User: My target is a DUF1090 domain-containing protein from Pseudomonadota: MKLAFKALLLVSLASPLYCAAQSKGCDAKRSSIEQEIAYARAHGNANRVDGLETALARLNANCTDESLKSEAQRKVAAAQKKLDERQHDLQKAKSEGKSAKKIAERQHKVDEAHADLERAQTEANE

The starting binder is a nanobody: QVQLVESGGGLAKPGGSLRLSCVATGTLSGLSSMGWYRQAPGKDRELVAEIYDSGVTLYADSVKGRFTISRDDAKNAVYLQMSDLKSEDTAVYYCNIRRVYLNRGRRVVSDYWGQGTRVTVSS

A model of the two together, with the target as the first chain:
């Protein structure tokens, strides 16, 4: 019930929200290809239907929610490692008495790595 | 082996309604689409409606707004709700299940067909 109310509000409102909701998971990828197949069939484009059916069959053979979850988890781990490295570089620059410009440069890289980690964590929870 | 059993055809008056049902027996595994085709006397078989695993639908222009396709995967069933029937809808209606998979990297399509159910629309 809660998910239905939340999904109804988001799905019923706008195409941009619908597009954003479609970006994840094997089921979303499958639905996207099926929509393209239906469109191609409606317009008599047999060659495009054949290509899309091949892509769908490849997706079904290779895509599992576990394989996507494992990839997402590896991306989170890589982003965390990069953040740790940037934080170490910043602390080293401070301890070595580097210029304010160099410290600010290192801080910017920390901020970027932190944003990348948050993005990876968001994708992994989808 | 998949076998399809259709029901729900019959005689209707213009403006009337019928509901076609198709239940698949046997093992359905992997991805499939389900659909209804029809063939009027002296004409080629034509697509009426199709529904994919994700719920995506496709309708022939001649039935849009009058017919609704649905599926129940727990029962291995596909349905066609036909409303506002016209004499042009008179035909034998065939259930179809389509599976698409790869064999040695090439696309393979397996189509399963029912025996057909007759729909007659006449005054």
């Amino acid at each position: 019930m809660k998910l239905a109310f939340k999904a109804l509000l988001l799905v019923s409102l706008a195409s941009p929200l619908y597009c954003a909701a479609q970006s994840k998971g094997c089921d979303a990828k499958r639905s996207s290809i099926e929509q393209e197949i239906a469109y191609a069939r409606a317009h008599g484009n047999a060659n495009r239907v054949d290509g899309l059916e091949t892509a769908l069959a490849r997706l079904n053979a290779n895509c599992t929610d576990e394989s996507l979850k494992s990839e997402a988890q590896r991306k989170v781990a890589a982003a965390q490692k990069k953040l740790d490295e940037r934080q170490h570089d910043l602390q080293k620059a401070k301890s070595e008495g580097k210029s304010a410009k160099k410290i600010a440069e290192r801080q910017h890289k920390v901020d970027e790595a932190h944003a990348d980690l948050e993005r990876a964590q968001t994708e992994a929870n989808e | 082996q998949v076998q399809l059993v259709e029901s729900g055809g019959g005689l209707a008056k213009p403006g009337g309604s019928l509901r076609l049902s198709c239940v698949a027996t046997g093992t359905l595994s992997g991805l499939s689409s389900m659909g209804w085709y029809r063939q009027a006397p002296g004409k080629d078989r034509e697509l009426v409606a199709e529904i994919y695993d994700s719920g995506v639908t496709l309708y022939a222009d001649s039935v849009k707004g009058r017919f609704t396709i649905s599926r129940d995967d727990a029962k291995n069933a596909v349905y066609l709700q036909m409303s506002d029937l016209k004499s042009e809808d008179t035909a034998v209606y065939y259930c179809n299940i389509r599976r698409v998979y790869l064999n040695r990297g090439r696309r393979v399509v397996s189509d399963y067909w029912g025996q057909g159910t007759r729909v007659t629309v006449s005054s």

How does it sit?

Reply: All structures and outcomes here come from computation, not from measurement. Numbering runs sequentially along each chain, without an antibody scheme.

The nanobody lies against a helical surface. Its CDR2 loop covers the target from Ser31 to Ala42, while CDR3 meets the stretch from Asp50 to Arg58. Binder Glu50 and framework Tyr37 both engage target Arg41.

User: Binder Arg107 in CDR3 forms salt bridges with target Asp50 and Glu53 and touches Thr54. Is the Arg107 to Lys mutant a stronger binder?

Reply: Yes, it is predicted to be stronger and becomes the baseline. Lysine keeps the bridge to target Asp50 and hydrogen-bonds to its backbone, giving up the Glu53 bridge. The pose shifts and binder Leu102 reaches target Ala61, so the smaller cation may allow better seating.

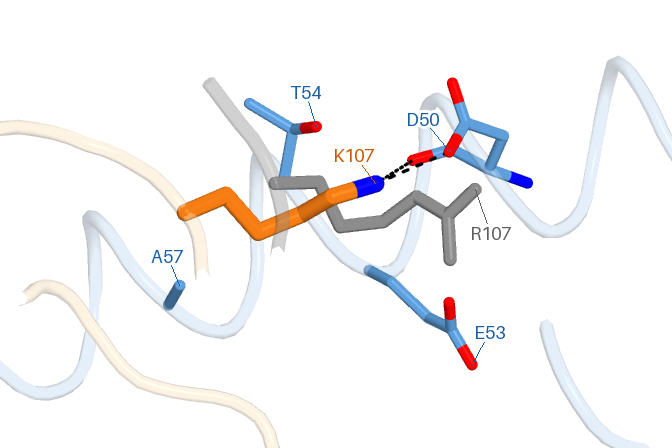
Arg107 to Lys near target Asp50, Glu53, Thr54 and Ala57, with the old side chain gray, the new orange and target residues blue. Dashes in these pictures mark polar contacts in a single prediction; only those that persist from model to model count as bonds in the text.

User: Binder Ser29 in CDR1 has a backbone hydrogen bond to target Gln80, and binder Asp53 in CDR2 grazes target Arg30 and Glu34. How does Ser29 to Tyr plus Asp53 to Lys change affinity?

Reply: It is expected to rise, and both mutations join the baseline. In a shifted pose, Tyr29 brushes target Asn60 and Ala61, and Lys53 rests against target Arg30. Binder Val100 gains contacts with target Leu56, Ala57 and Asn60. Removing a negative charge near target Glu34 may help, but neither mutation is tested alone.

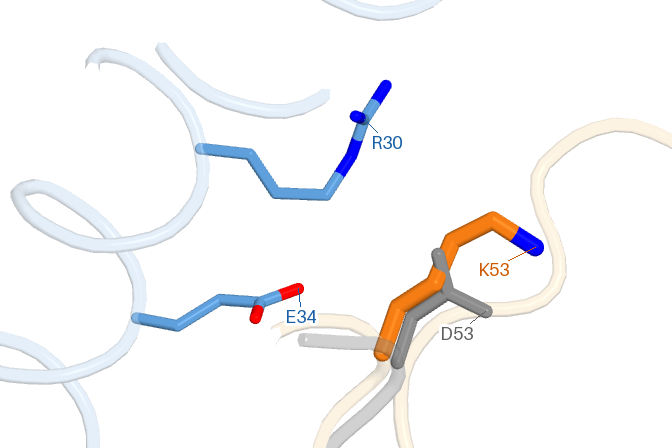
Asp53 to Lys beside target Arg30 and Glu34.

User: Binder Ser54 in CDR2 touches target Ser31 and hydrogen-bonds to Glu34. Say we make Ser54 to Thr: gain, loss or no real change?

Reply: No real change is predicted, so serine stays. Threonine adds packing against target Arg30 and Glu34, and its hydroxyl apparently does the same hydrogen-bonding job.

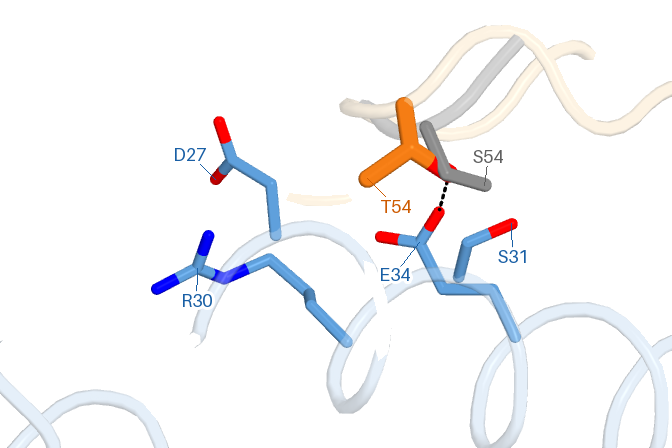
Ser54 to Thr with target Arg30, Ser31 and Glu34.

User: Binder Tyr29 only skims target Asn60 and Ala61. Does Tyr29 to Phe hurt or help?

Reply: Neither, as modelled, and the baseline stands. The pose moves and phenylalanine finds no lasting contact, suggesting that the tyrosine hydroxyl matters little.

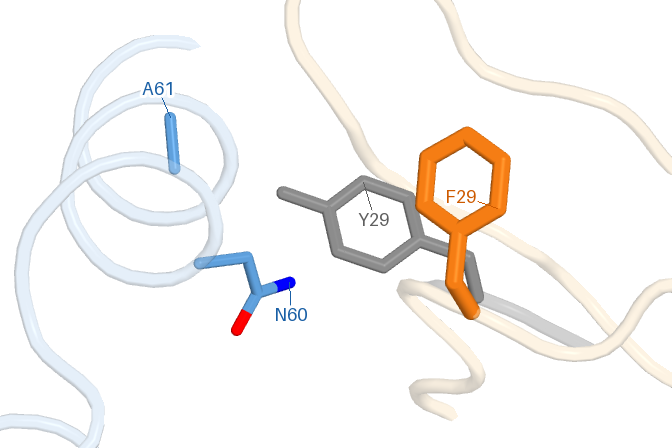
Tyr29 to Phe with target Asn60 and Ala61.

User: Binder Tyr101 in CDR3 hardly reaches target Ala57. Would Tyr101 to Asp compromise the hold?

Reply: Yes, the predicted hold is far weaker. Aspartate still grazes target Ala57, but the binder shifts, losing its Tyr37 hydrogen bond to target Arg41 and contacts with target Arg30 and Leu56. The local contact does not explain this, though the ring may support the loop's shape.

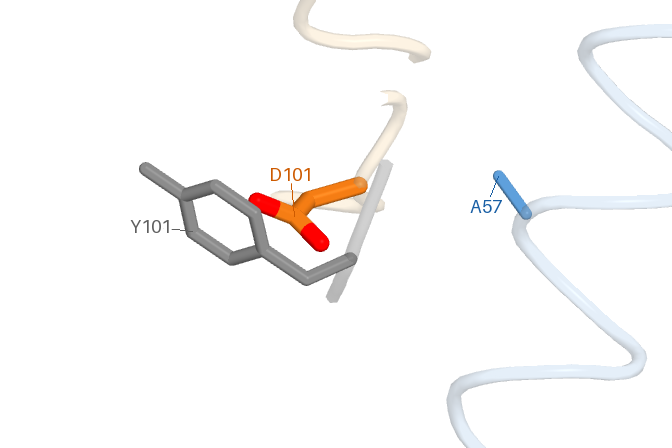
Tyr101 to Asp beside target Ala57.

User: Back at binder Ser54, which bonds to target Glu34, is the Ser54 to Ala mutant stronger than the baseline?

Reply: No, it is computed to be weaker. Alanine still touches target Ser31 but loses the bonds to Glu34. Binder Ser32 and Lys53 pick up that glutamate in a shifted pose, apparently without making up for the missing hydroxyl.

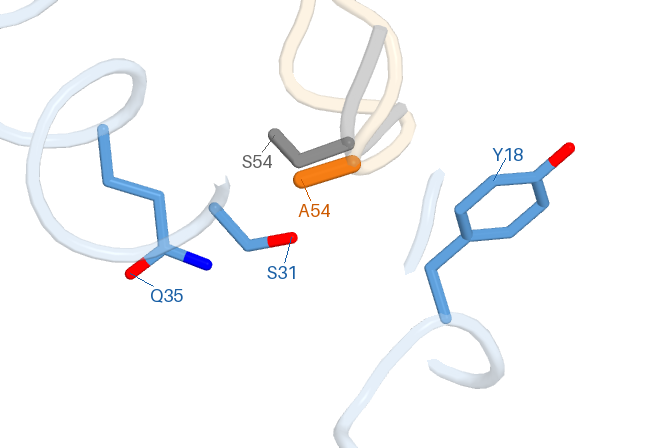
Ser54 to Ala with target Tyr18, Ser31 and Gln35.

User: How does replacing that same hydroxyl with an acid, Ser54 to Asp, change affinity?

Reply: It lowers predicted affinity. The binder moves, and aspartate bonds to the backbone of target Gln35 instead of to Glu34. A carboxylate cannot donate a hydrogen bond as serine and threonine do, and it may repel the glutamate.

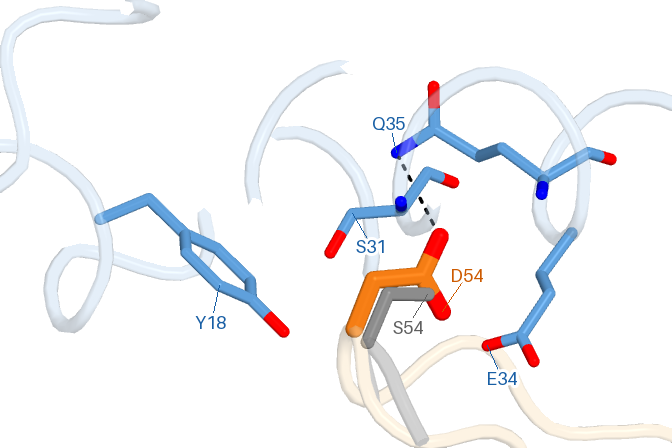
Ser54 to Asp with target Ser31, Glu34 and Gln35.

User: Binder Tyr52 in CDR2 lies against target Glu34 and Ile37 and hydrogen-bonds to Arg41. Is Tyr52 to Pro a gain, a loss or no real change?

Reply: A large predicted loss. No reliable placement emerges, so there are no new contacts to read. Proline removes both ring and hydroxyl and may distort the loop.

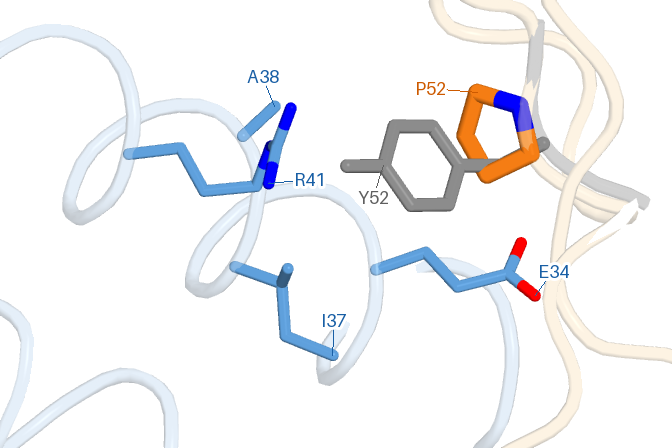
Tyr52 to Pro overlaid on the baseline pose, with target Glu34, Ile37, Ala38 and Arg41.

User: Binder Lys107 pairs with target Asp50 and touches Glu53, Thr54 and Ala57. Does reverting Lys107 to Arg hurt or help?

Reply: It hurts predicted binding. Arginine regains the bridge to target Glu53 and bonds to Thr54, but binder Val100 loses its backbone hydrogen bond to target Asn60. The loop's overall fit seems to outweigh an extra salt bridge.

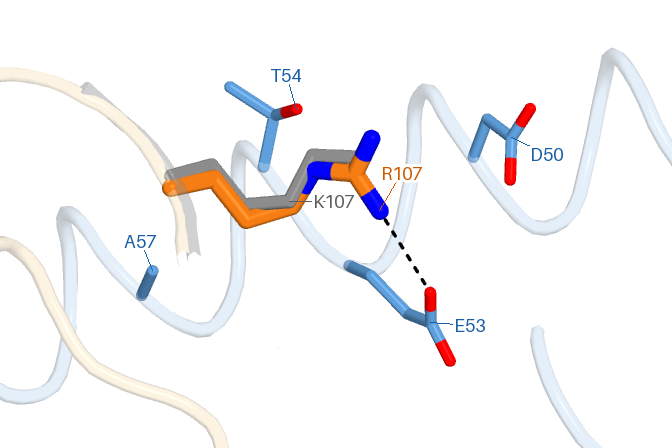
Lys107 to Arg with target Asp50, Glu53, Thr54 and Ala57.

User: Would Lys107 to Arg together with Tyr101 to Trp, at the position grazing target Ala57, compromise the hold?

Reply: Yes, the modelled hold weakens. In a shifted pose, Trp101 reaches target Asp84 and Arg107 bridges target Asp50 and Glu53, but CDR3 loses contacts with target Leu56, Asn60 and Ala61. Arginine alone is already unfavorable, and tryptophan does not rescue it.

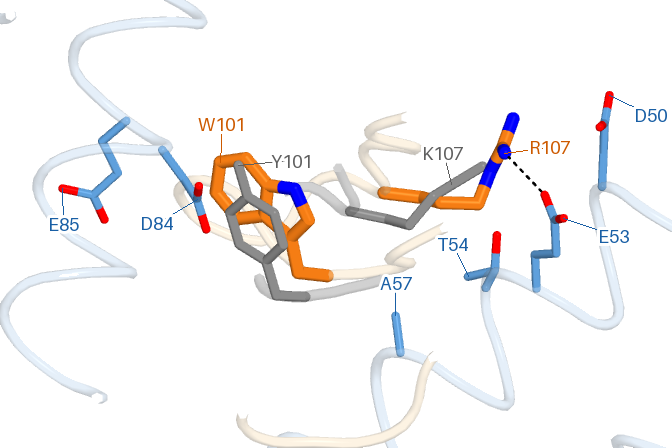
Lys107 to Arg and Tyr101 to Trp with target Asp50, Glu53, Ala57 and Asp84.

User: Binder Val109 in CDR3 leans on target Glu53. Is the Val109 to His mutant stronger?

Reply: No, it is predicted to be equivalent, so valine stays. Target Glu53 gains a hydrogen bond from histidine and a bridge from binder Lys107. Lost packing at target Leu56 and Ala57 may offset these.

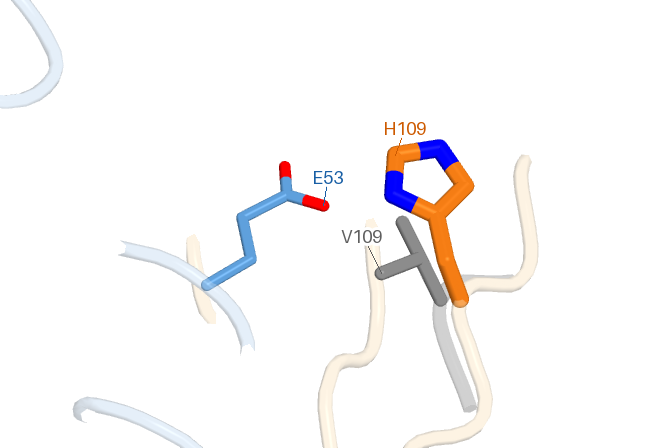
Val109 to His beside target Glu53.

User: Binder Arg98 in CDR3 sits near target Arg41, another positive charge. How does Arg98 to Tyr change affinity?

Reply: Predicted affinity falls sharply, and the mutant has no dependable pose. The contacts do not explain why. Arginine may have a structural role that outweighs the apparent repulsion.

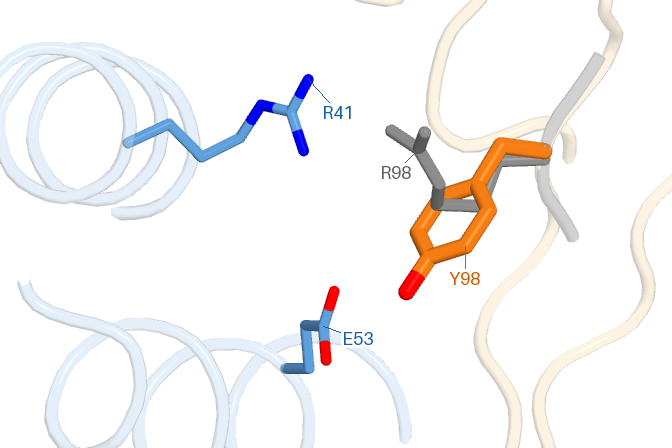
Arg98 to Tyr overlaid on the baseline pose, with target Arg41 and Glu53.

User: Binder Leu102 in CDR3 covers target Ala57, Arg58 and Ala61. Say we introduce Leu102 to Pro: gain, loss or no real change?

Reply: A predicted loss. Proline keeps both alanine contacts but misses target Arg58, and binder Val109 leaves target Glu53 as the pose shifts. Salt bridges form elsewhere, yet leucine's reach or freer backbone probably matters more.

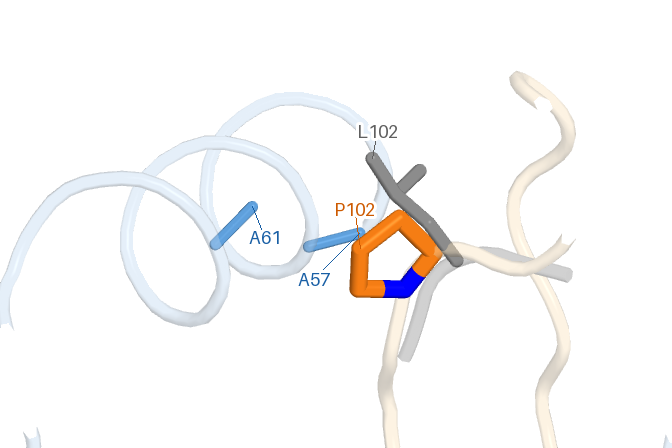
Leu102 to Pro with target Ala57 and Ala61.

User: Given binder Tyr29's light touch on target Asn60 and Ala61, does Tyr29 to Trp hurt or help?

Reply: Neither, by prediction, so tyrosine stays. Like phenylalanine, tryptophan makes no steady contact, which suggests a peripheral position.

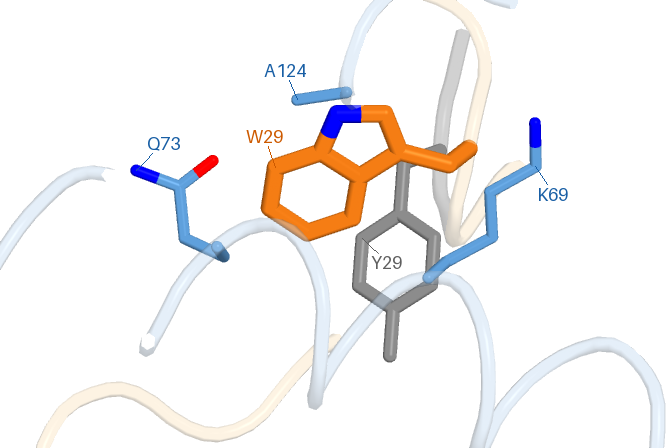
Tyr29 to Trp with target Lys69, Gln73 and Ala124.

User: Binder Glu50 in CDR2 forms a salt bridge with target Arg41. Would Glu50 to Asp compromise the hold?

Reply: Unlikely; the hold is expected to tighten, and this becomes the baseline. Aspartate keeps the bridge, and binder Leu58 gains contact with target Arg41. The shorter acid may let that arginine settle more snugly.

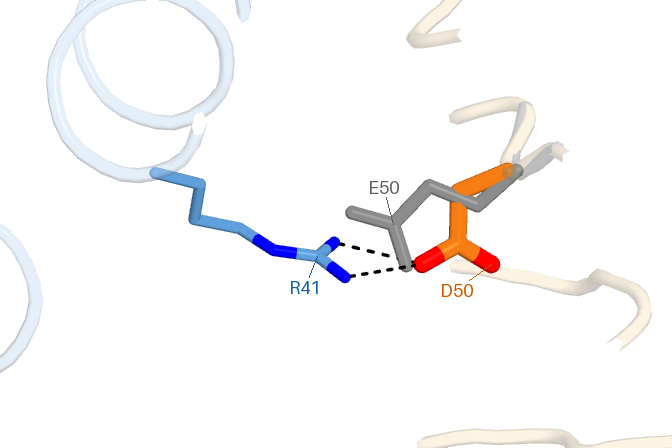
Glu50 to Asp beside target Arg41.

User: Binder Ser54 now touches target Arg30 and Ser31 while bonding to Glu34. Is Ser54 to Thr stronger on this baseline?

Reply: No, it is again computed to be equivalent and is not kept. Threonine adds a hydrogen bond to target Ser31, but the preserved bonding to Glu34 seems to be what counts.

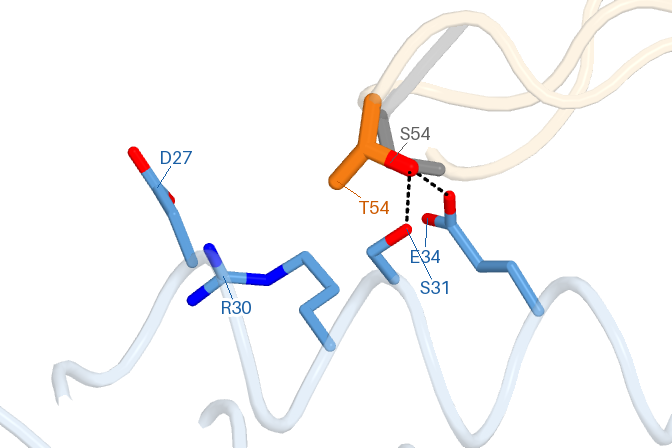
Ser54 to Thr with target Asp27, Arg30, Ser31 and Glu34.

User: Binder Tyr52 still contacts target Glu34, Ile37 and Arg41. How does Tyr52 to Glu change affinity?

Reply: It greatly lowers predicted affinity. In a shifted pose, glutamate bridges to target Arg41 but loses Ile37 and sits against the negative Glu34. As with proline, losing the ring is probably costly, and repulsion may add to that.

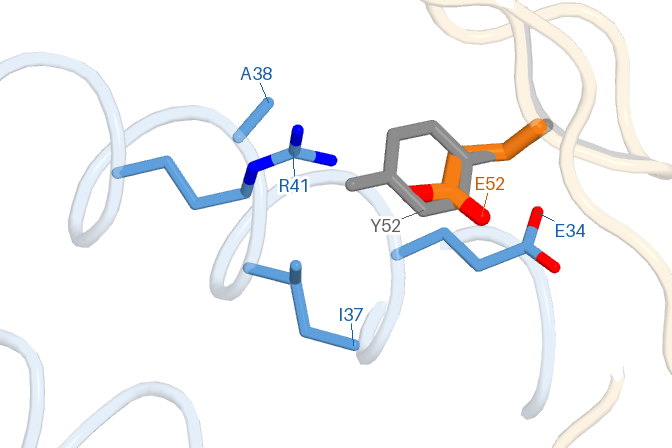
Tyr52 to Glu with target Glu34, Ile37, Ala38 and Arg41.

User: Binder Asp50 pairs with target Arg41, and binder Leu102 covers target Ala57, Arg58 and Ala61. Is Asp50 to Asn plus Leu102 to Ala a gain, a loss or no real change?

Reply: A loss, as modelled. Asparagine only brushes target Arg41, and alanine scarcely reaches target Ala57. The missing charge, the reduced packing or both could be responsible.

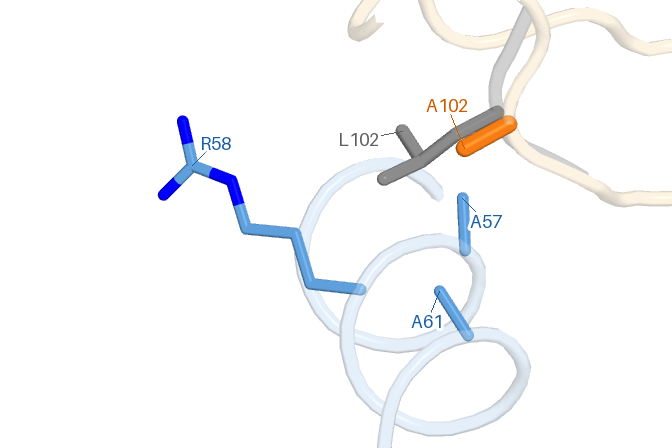
Leu102 to Ala with target Ala57, Arg58 and Ala61.

User: Which design comes out best?

Reply: The one carrying Ser29 to Tyr, Glu50 to Asp, Asp53 to Lys and Arg107 to Lys. It is predicted to bind far better than the start, with moderate confidence in its interface.

Its sequence is: QVQLVESGGGLAKPGGSLRLSCVATGTLYGLSSMGWYRQAPGKDRELVADIYKSGVTLYADSVKGRFTISRDDAKNAVYLQMSDLKSEDTAVYYCNIRRVYLNRGRKVVSDYWGQGTRVTVSS

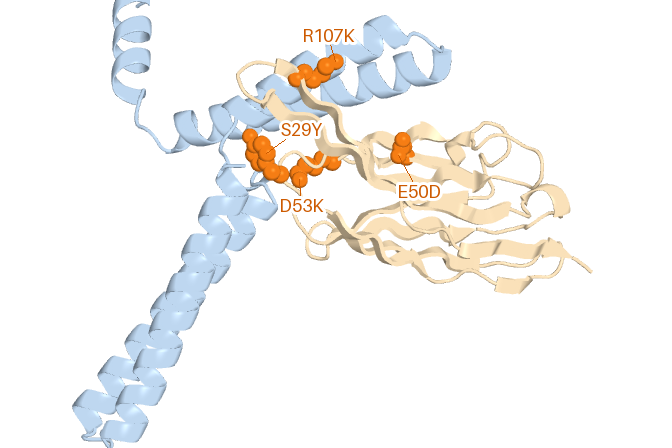
The final complex, with the target pale blue, the binder pale orange and side chains that differ from the start as orange spheres.

User: What does this target want from a binder?

Reply: In CDR2, the predictions favor a short acid at 50, joining framework Tyr37 around target Arg41. They favor tyrosine at 52 against target Ile37, and a small hydroxyl side chain at 54 for target Glu34. In CDR3, they favor hydrophobic Val100 and Leu102 around target Ala57, and lysine over arginine at 107, facing target Asp50. Binder position 29 accepts any of the aromatics tried.

They disfavor acids at binder positions 52, 54 and 101, alanine at 54, proline at 52 or 102, and tyrosine at 98. Binder Arg98 and Tyr101 appear worth keeping despite their unpromising contacts, and an extra salt bridge seems a poor trade when it disturbs the surrounding fit.